A binder for this site on a STAS/SEC14 domain-containing protein from Bacteroidota must cover a largely helical surface in which hydrophobic side chains lie among charged ones. The chemical problem is to shield the hydrocarbon from water without burying a polar group that has no partner. All structures and outcomes described here come from a computational model and remain unverified by experiment.

Target sequence: MIEKLKTYEGNSLALEVIDGFTETDEKLALKFFQEKIDEGYDHVNVLVKLDELKISHSEVKALVEDAKWTLGNYGQIGNIAVVANSNILKALVSLDALFFERLRKGYEERYFDISQLDEALQFIAPNP

Starting binder, an 84-residue minibinder: NEEIERLEEVKEVVEEGIELTRRKIRRIRRKRRYYRRLLRRDPSPEVRENAREVDLYYLALEEYYKLLREFLREVERKLERLRQ

A model of the two together, with the target as the first chain:
């Protein structure tokens, strides 16, 4: 299940995944992102918070499919924050950031621990 | 043209990502074998959890590798169309 963690009036989107990440959740996240683009923003900062549930094989595949969408749309995405408690996601975010920050100059992809949620929300705050 | 140049840069970045991911997969395969052998001798909760984390990381790297290769094919196909 996916929900908005915070509502922004600017070019930011913060989402929370609860009890696993499914294909339906991916479609809903894409819809929320497209709504921001349709409002006229040329790029959107994104935060995805995953609950403390351990990641399963199926959730790894769903998150990789979300990364595929991100690769196809990187020119419309600003800063990316992944908030979780997972060494696997930390490693994947670190790997992904090395390559795609070269393509998204001025923007970053960062992993935040669950305890760093406030820092993550500041990292994706609407551009001034 | 600028789109061809941009896609050439994307291609180079993705190719580097593929190579780095492949090296990480080789390293994690060795760590996977180590933990599988260790589990037979020491099935403690700590070793089970470490083995599980290594297996999940290996799965994630394999899926990420497949993703990058599929994306590279998409970039190459678009470049081919633009160069006609």
């Amino acid at each position: 299940m996916i929900e908005k963690l915070k509502t922004y009036e600017g070019n930011s989107l913060a989402l929370e995944v609860i009890d696993g990440f499914t294909e339906t959740d991916e479609k809903l996240a894409l819809k929320f992102f497209q709504e921001k683009i349709d409002e006229g923003y040329d790029h959107v900062n994104v935060l995805v918070k995953l609950d403390e549930l351990k990641i399963s094989h199926s959730e790894v595949k769903a998150l990789v499919e979300d990364a595929k969408w991100t690769l196809g749309n990187y020119g419309q995405i600003g800063n990316i924050a992944v908030v979780a408690n997972s060494n696997i996601l930390k490693a994947l975010v670190s790997l992904d950031a090395l390559f795609f920050e070269r393509l998204r100059k001025g923007y970053e992809e960062r992993y935040f621990d669950i305890s760093q949620l406030d820092e993550a929300l500041q990292f994706i705050a609407p551009n001034p | 043209n600028e789109e061809i140049e941009r896609l050439e840069e994307v291609k180079e970045v993705v190719e580097e990502g593929i190579e780095l991911t492949r090296r990480k997969i080789r390293r994690i395969r060795r760590k996977r074998r180590y933990y599988r052998r260790l589990l037979r001798r020491d099935p403690s909760p700590e070793v089970r959890e470490n083995a599980r984390e290594v297996d999940l990381y290996y799965l994630a790297l394999e899926e990420y590798y497949k993703l990058l290769r599929e994306f590279l094919r998409e970039v190459e196909r678009k470049l081919e169309r633009l160069r006609q």

In the starting model, binder helix 1 lies along target Leu95, Phe99, Arg102 and Leu103. Helix 2 runs from target Ile88 to Leu71, with binder Tyr64 hydrogen-bonded to target Asp96. Each mutant is made from, and compared with, the incumbent, the best design up to that point.

## Mutant 1: p.Val13Ile and p.Gly17His

After these substitutions in helix 1, the binder is predicted to hold the target far more tightly than the starting design does. Binder Ile13 keeps the valine's contacts with target Phe99, Arg102 and Leu103. Binder Gly17 only grazes target Phe99, whereas His17 rests against both Phe99 and Leu95. The ring plausibly fills space that glycine leaves empty, although the substitutions are not tested separately. The pose shifts, bringing binder Val14 onto target Phe99 and drawing binder Leu56 and Tyr57 away from target Ile88 and Ala91. Both substitutions are carried forward.

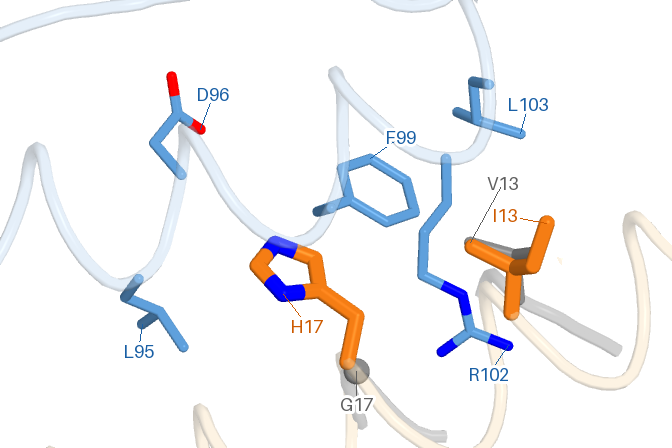
Binder p.Val13Ile and p.Gly17His (old side chains gray, new orange) with target Leu95, Asp96, Phe99, Arg102 and Leu103 (blue). In every panel, a dashed line is a polar contact in that particular model; the text counts only contacts that most of the models share.

## Mutant 2: p.His17Arg and p.Arg69Gln

Judged against the incumbent, this mutant's predicted hold is looser. Binder Arg17 gives up the histidine's packing on target Leu95 and Phe99 and only brushes Asp96 and Phe99. Position 69, in binder helix 2, has no lasting contact in either form. In the shifted pose, binder Ile13, Val14 and Leu20 also lose hydrophobic contacts, which a new salt bridge from binder Lys24 to target Asp96 apparently fails to offset. A flexible cation may cover this patch poorly. Neither substitution is kept.

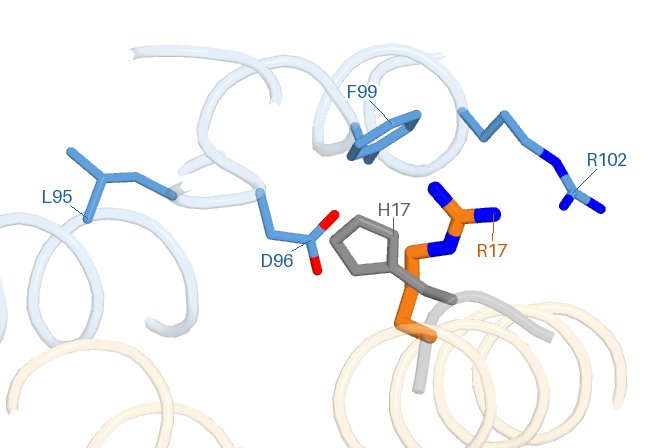
Binder p.His17Arg with target Leu95, Asp96, Phe99 and Arg102.

## Mutant 3: p.Asn50Lys

The calculations indicate that p.Asn50Lys favors complex formation. Neither side chain at this helix 2 position touches the target consistently, so the effect appears indirect. The pose shifts: binder His17 gains a hydrogen bond to the backbone of target Leu95, and binder Leu56 and Tyr57 return to target Ile88 and Ala91, while contacts with target Ile55 and Ser56 are lost in part. The contacts do not explain why lysine prompts this movement. The mutant becomes the incumbent.

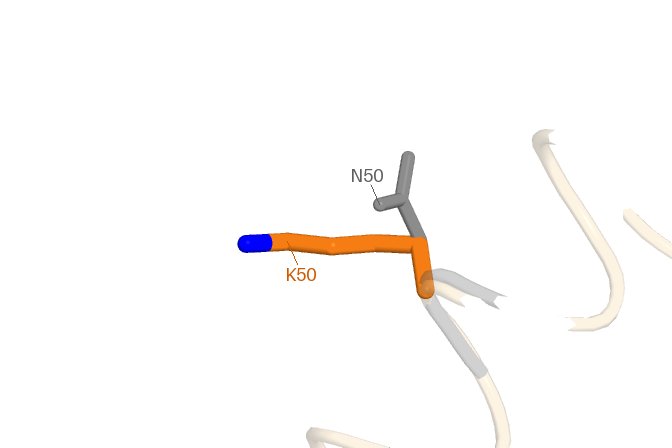
Binder p.Asn50Lys, with the old binder overlaid on the new pose and no target residue near enough to draw.

## Mutant 4: p.His17Lys and p.Glu63Arg

For the binder carrying this pair, predicted association is strongly disfavored relative to the incumbent. Binder Lys17 still lies against target Leu95 and Phe99 but lacks the backbone hydrogen bond. In helix 2, binder Glu63 packs against target Val64, whereas Arg63 finds no stable partner, and binder Phe71 loses target Phe99. Both substitutions add positive charge and remove an interaction, so either could be responsible. Both are discarded.

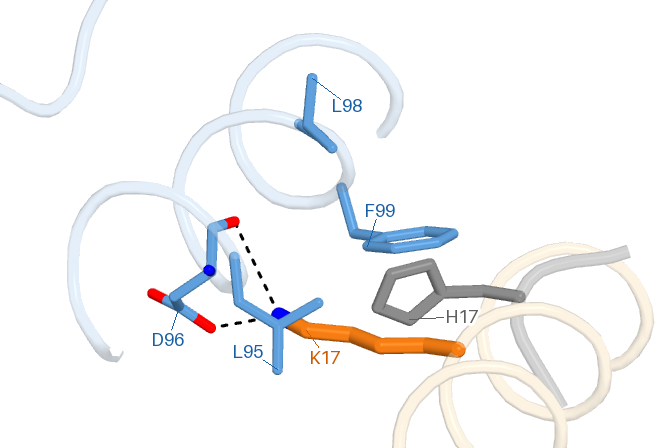
Binder p.His17Lys with target Leu95, Asp96, Leu98 and Phe99.

## Mutant 5: p.Glu9Lys and p.Leu67Met

These substitutions probably make little difference to binding, according to the model. Charge reversal at binder position 9 removes a salt bridge to target Lys105, while binder Arg6 gains a hydrogen bond to target Tyr74. Binder Met67 retains the leucine's contacts with target Val64, Lys68 and Leu71, but not Ala67. Unless the effects cancel, the salt bridge is dispensable and a flexible aliphatic chain can stand in for leucine. The incumbent stays.

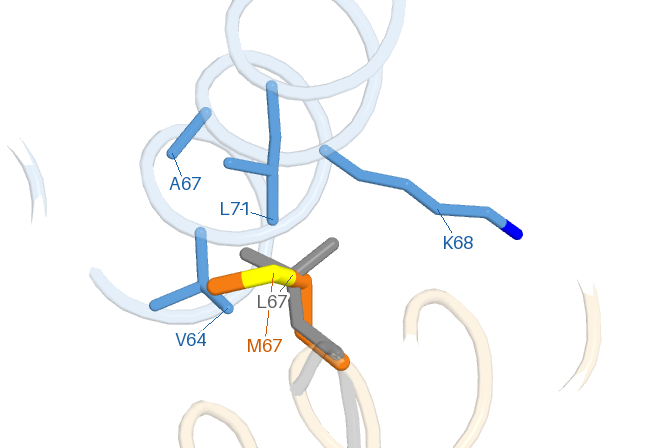
Binder p.Leu67Met with target Val64, Ala67, Lys68 and Leu71.

## Mutant 6: p.Val10Ile

Following p.Val10Ile, the complex shows essentially unchanged predicted binding. Both side chains at this helix 1 position meet target Leu103, but binder Ile13 loses its own contact with that residue. The added carbon may simply redistribute the packing. Valine is retained.

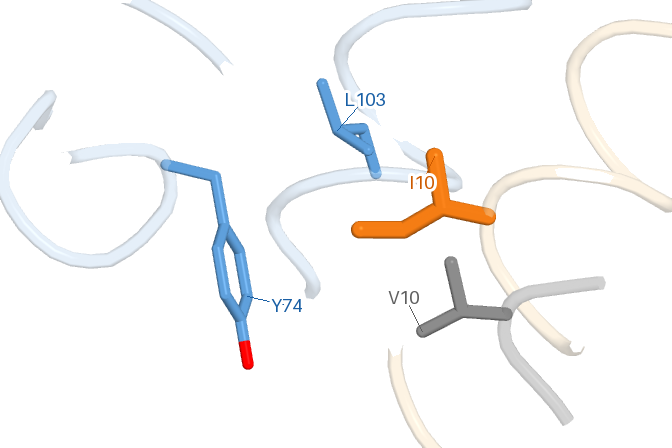
Binder p.Val10Ile with target Tyr74 and Leu103.

## Mutant 7: p.Leu56Phe and p.Leu67Phe

After these substitutions in helix 2, the binder is expected to hold the target far more loosely than the incumbent does. In the incumbent, binder Leu56 meets target Ser56 and Ile88, and binder Leu67 sits among target Val64, Ala67, Lys68 and Leu71. The model cannot place the mutant reliably, so its contacts are unknown. A rigid ring may be too bulky at one or both positions. The leucines are retained.

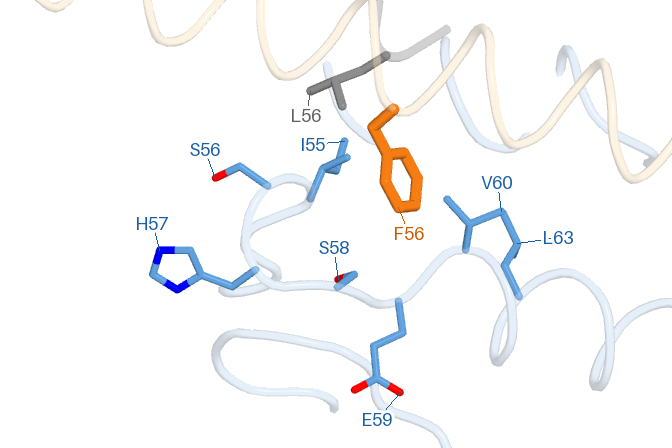
Binder p.Leu56Phe with the target segment from Ile55 to Val60, and target Leu63.

## Mutant 8: p.Asp55Glu and p.Leu59Phe

Relative to the incumbent, this mutant's computed hold is firmer. Binder position 55 has no persistent contact before or after. One turn along helix 2, binder Phe59 keeps the leucine's contacts with target His57 and Val60 and reaches Lys61. Binder Leu56 and Ala60 gain target Ile55 and Val60, respectively, while binder Ile13 and Leu67 lose target Leu103 and Val64. The broad ring plausibly covers this helix face better, though glutamate's greater helix propensity could also contribute. Both substitutions are carried forward.

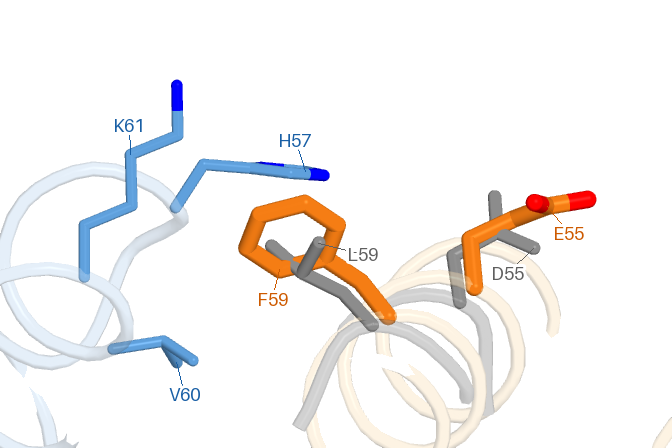
Binder p.Leu59Phe and p.Asp55Glu with target His57, Val60 and Lys61.

## Mutant 9: p.Ala60Gly

The calculations indicate that p.Ala60Gly strongly disfavors complex formation. The methyl group of binder Ala60 packs against target Val60 and Leu92, whereas glycine merely skims target Val60 and Val64. Binder Leu56 also loses target Ile55. Removing the methyl probably leaves a hydrophobic cavity, and glycine may additionally destabilize helix 2. Alanine is retained.

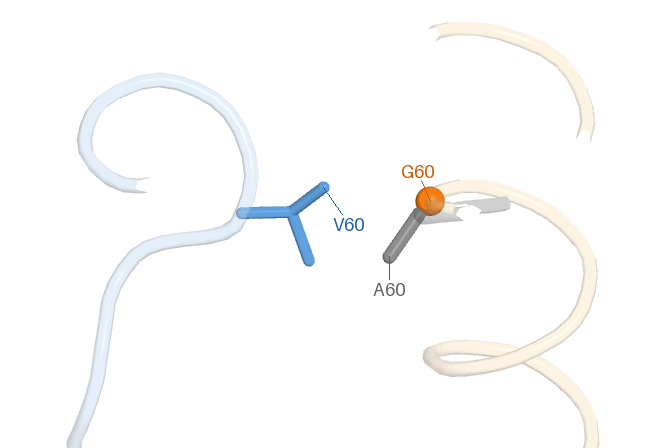
Binder p.Ala60Gly with target Val60, the old binder overlaid on the new pose.

## Mutant 10: p.Val10Ala and p.Tyr64His

With these substitutions, modelled association is heavily disfavored relative to the incumbent. Binder Ala10 scarcely reaches target Leu103, which valine contacts. Binder His64 keeps the tyrosine's contact with target Leu95 but loses both packing and hydrogen bonding to Asp96. Nearby, binder Phe59 and Ala60 lose target Lys61 and Val60. Each replacement seems too short for its original role, but their shares of the loss cannot be separated. Neither is kept.

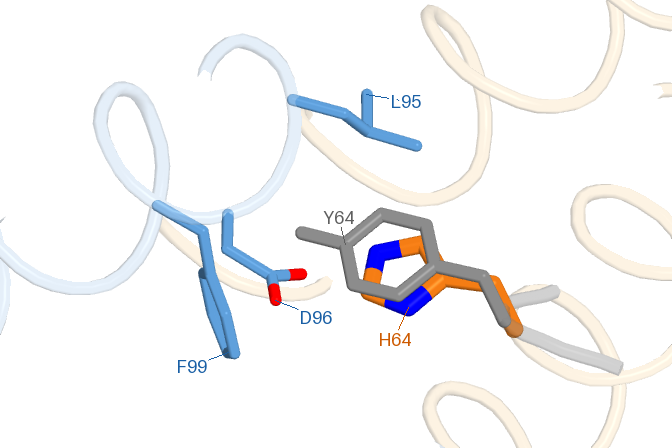
Binder p.Tyr64His with target Leu95, Asp96 and Phe99.

## Mutant 11: p.Phe59Tyr

This substitution probably leaves binding unchanged in the model. Binder Tyr59 stays against target His57 and Val60 but no longer touches Lys61. The hydroxyl appears to be tolerated, and the Lys61 contact seems to matter little. Phenylalanine is retained.

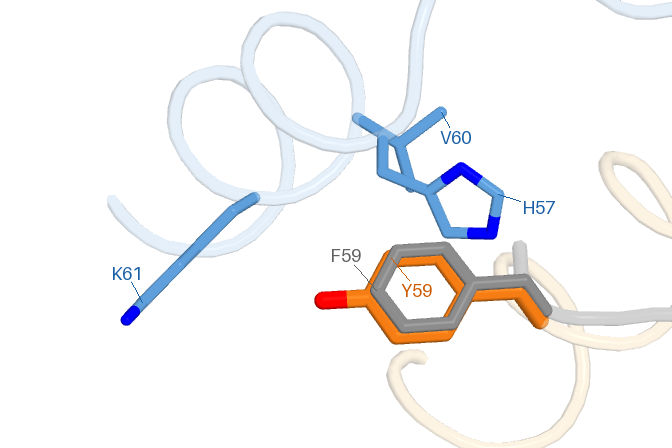
Binder p.Phe59Tyr with target His57, Val60 and Lys61.

## Mutant 12: p.Val14Thr and p.Phe59Leu

Following these substitutions, the complex shows impaired predicted binding. Binder Thr14, similar to valine in shape but more polar, still meets target Phe99. Binder Leu59 contacts target His57 and Val60 without reaching Lys61, and binder Leu67 regains target Val64. Because tyrosine also forfeits Lys61 without penalty, loss of the ring or the polarity of threonine is a likelier cause. The incumbent stays.

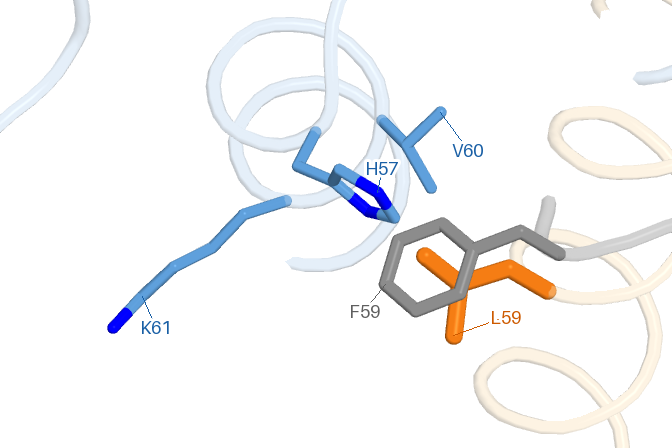
Binder p.Phe59Leu with target His57, Val60 and Lys61.

## Mutant 13: p.Val14Thr and p.Phe59Tyr

After these substitutions, the binder is predicted to hold the target about as tightly as the incumbent does. Binder Thr14 again contacts target Phe99, and binder Tyr59 lies on target His57 and Val60. Comparison with mutant 11 suggests that threonine costs little. Since mutants 12 and 13 differ only at position 59, the results support an aromatic ring there over leucine. Neither substitution is adopted.

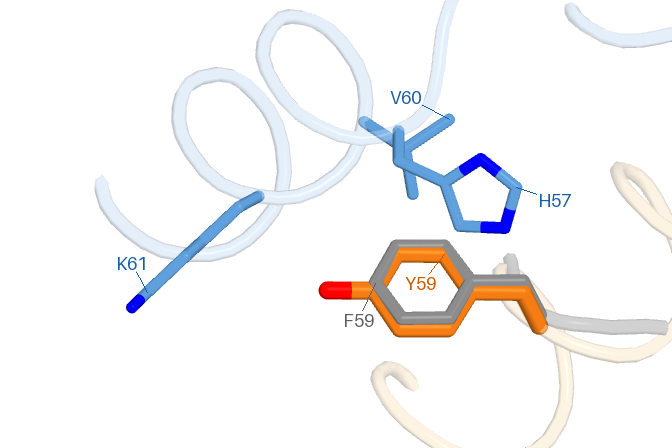
Binder p.Phe59Tyr with target His57, Val60 and Lys61.

## Mutant 14: p.Arg52Met and p.Leu67Tyr

Compared with the incumbent, this mutant's predicted hold is much looser. In the incumbent, binder Arg52 makes only glancing contact with target Ile55, while binder Leu67 fits against target Ala67, Lys68 and Leu71. No dependable arrangement emerges for the mutant complex. As in mutant 7, a ring occupies position 67, which suggests crowding, although each case includes a second substitution. Both changes are discarded.

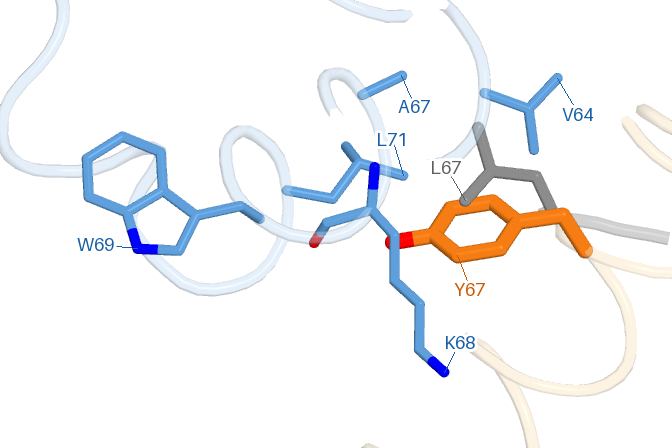
Binder p.Leu67Tyr overlaid on the earlier design's pose, with target Val64, Ala67, Lys68, Trp69 and Leu71.

## Mutant 15: p.Val54Ala and p.Phe59Tyr

The calculations indicate that this pair is roughly neutral toward complex formation. Binder position 54 has no sustained contact as valine or alanine, and binder Tyr59 again keeps target His57 and Val60. Binder Glu49 and Arg52 gain a salt bridge and packing, respectively, with target Lys54, while binder Tyr57 loses target Ile88. These peripheral exchanges bring no evident benefit, and the incumbent stays.

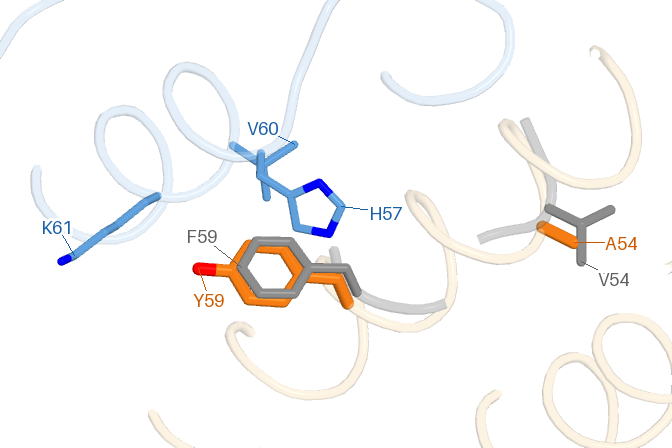
Binder p.Phe59Tyr and p.Val54Ala with target His57, Val60 and Lys61.

## Mutant 16: p.Glu63Lys and p.Tyr64Val

For this mutant, computed association is strongly disfavored relative to the incumbent, and the binder adopts a different pose. Whereas binder Glu63 lies on target Val60 and Val64, Lys63 packs against target Ile55 and Val60 and hydrogen-bonds to the backbone of Ile55 and Ser58. Binder Val64 touches target Leu95 but loses the tyrosine's interactions with Asp96. The pair repeats a cation at position 63 (mutant 4) and a shorter residue at position 64 (mutant 10), and either may unseat helix 2. Neither is kept.

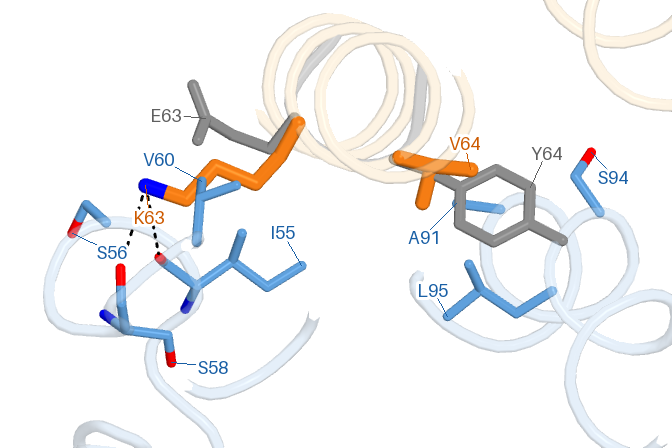
Binder p.Glu63Lys and p.Tyr64Val with target Ile55, Ser56, Ser58, Val60, Ala91, Ser94 and Leu95, the old binder overlaid on the new pose.

## Mutant 17: p.Tyr35Trp and p.Tyr57Leu

These substitutions are expected to make no appreciable difference to binding. Binder position 35, in helix 1, has no regular contact with either ring. Binder Tyr57 spans target Ile88, Ala91 and Leu92, while Leu57 keeps only Ala91, and binder Phe71 loses target Tyr74. The contacts do not explain why these losses are tolerated. The incumbent stays.

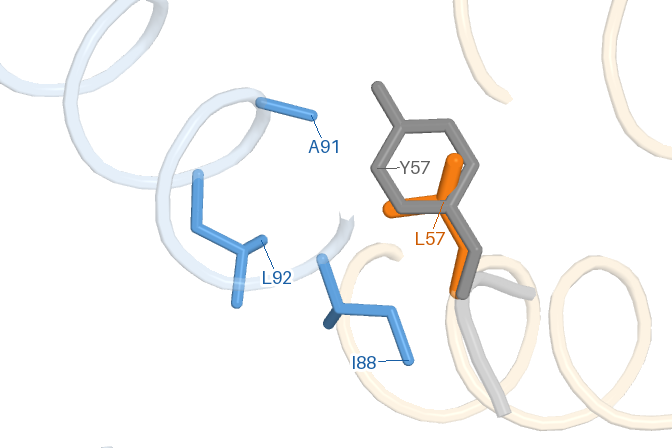
Binder p.Tyr57Leu with target Ile88, Ala91 and Leu92.

## The resulting design

The best design overall is mutant 8, which carries p.Val13Ile, p.Gly17His, p.Asn50Lys, p.Asp55Glu and p.Leu59Phe. It is predicted to bind far better than the starting design, and its interface is modelled with confidence.

Its sequence is: NEEIERLEEVKEIVEEHIELTRRKIRRIRRKRRYYRRLLRRDPSPEVREKAREVELYYFALEEYYKLLREFLREVERKLERLRQ

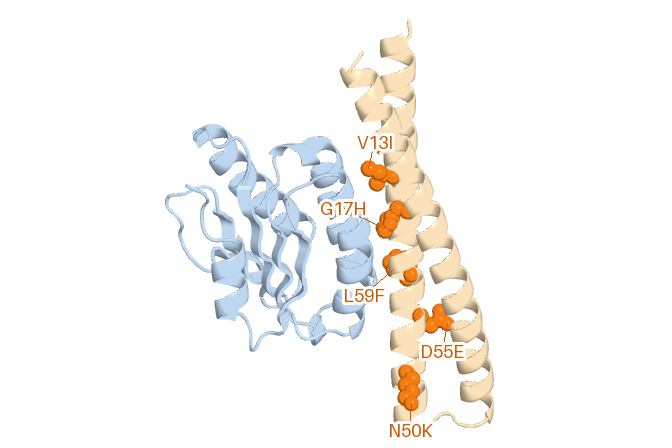
The whole complex, with the target pale blue, the binder pale orange and side chains that differ from the start as orange spheres.

## What the predictions favor

On binder helix 1, the predictions favor close coverage of target Leu95, Phe99 and Leu103. Valine or isoleucine serves at position 10, valine or threonine at 14, and Ile13 with His17 is preferred to the starting pair. Histidine offers both a flat packing surface and a hydrogen bond to the target backbone.

On binder helix 2, they favor an aromatic ring at position 59 against target His57 and Val60, and the methyl of Ala60 against target Val60 and Leu92. They also support keeping Leu56, Glu63, Tyr64 with its hydrogen bond to target Asp96, and leucine or methionine at binder position 67. Binder Lys50 helps without a lasting contact of its own, while position 57 and the salt bridge from binder Glu9 appear more forgiving.

The clearest change to avoid is glycine at binder position 60. Paired substitutions also argue, less conclusively, against arginine or lysine at binder positions 17 and 63, shorter side chains at 10 and 64, and aromatic rings at 56 and especially 67.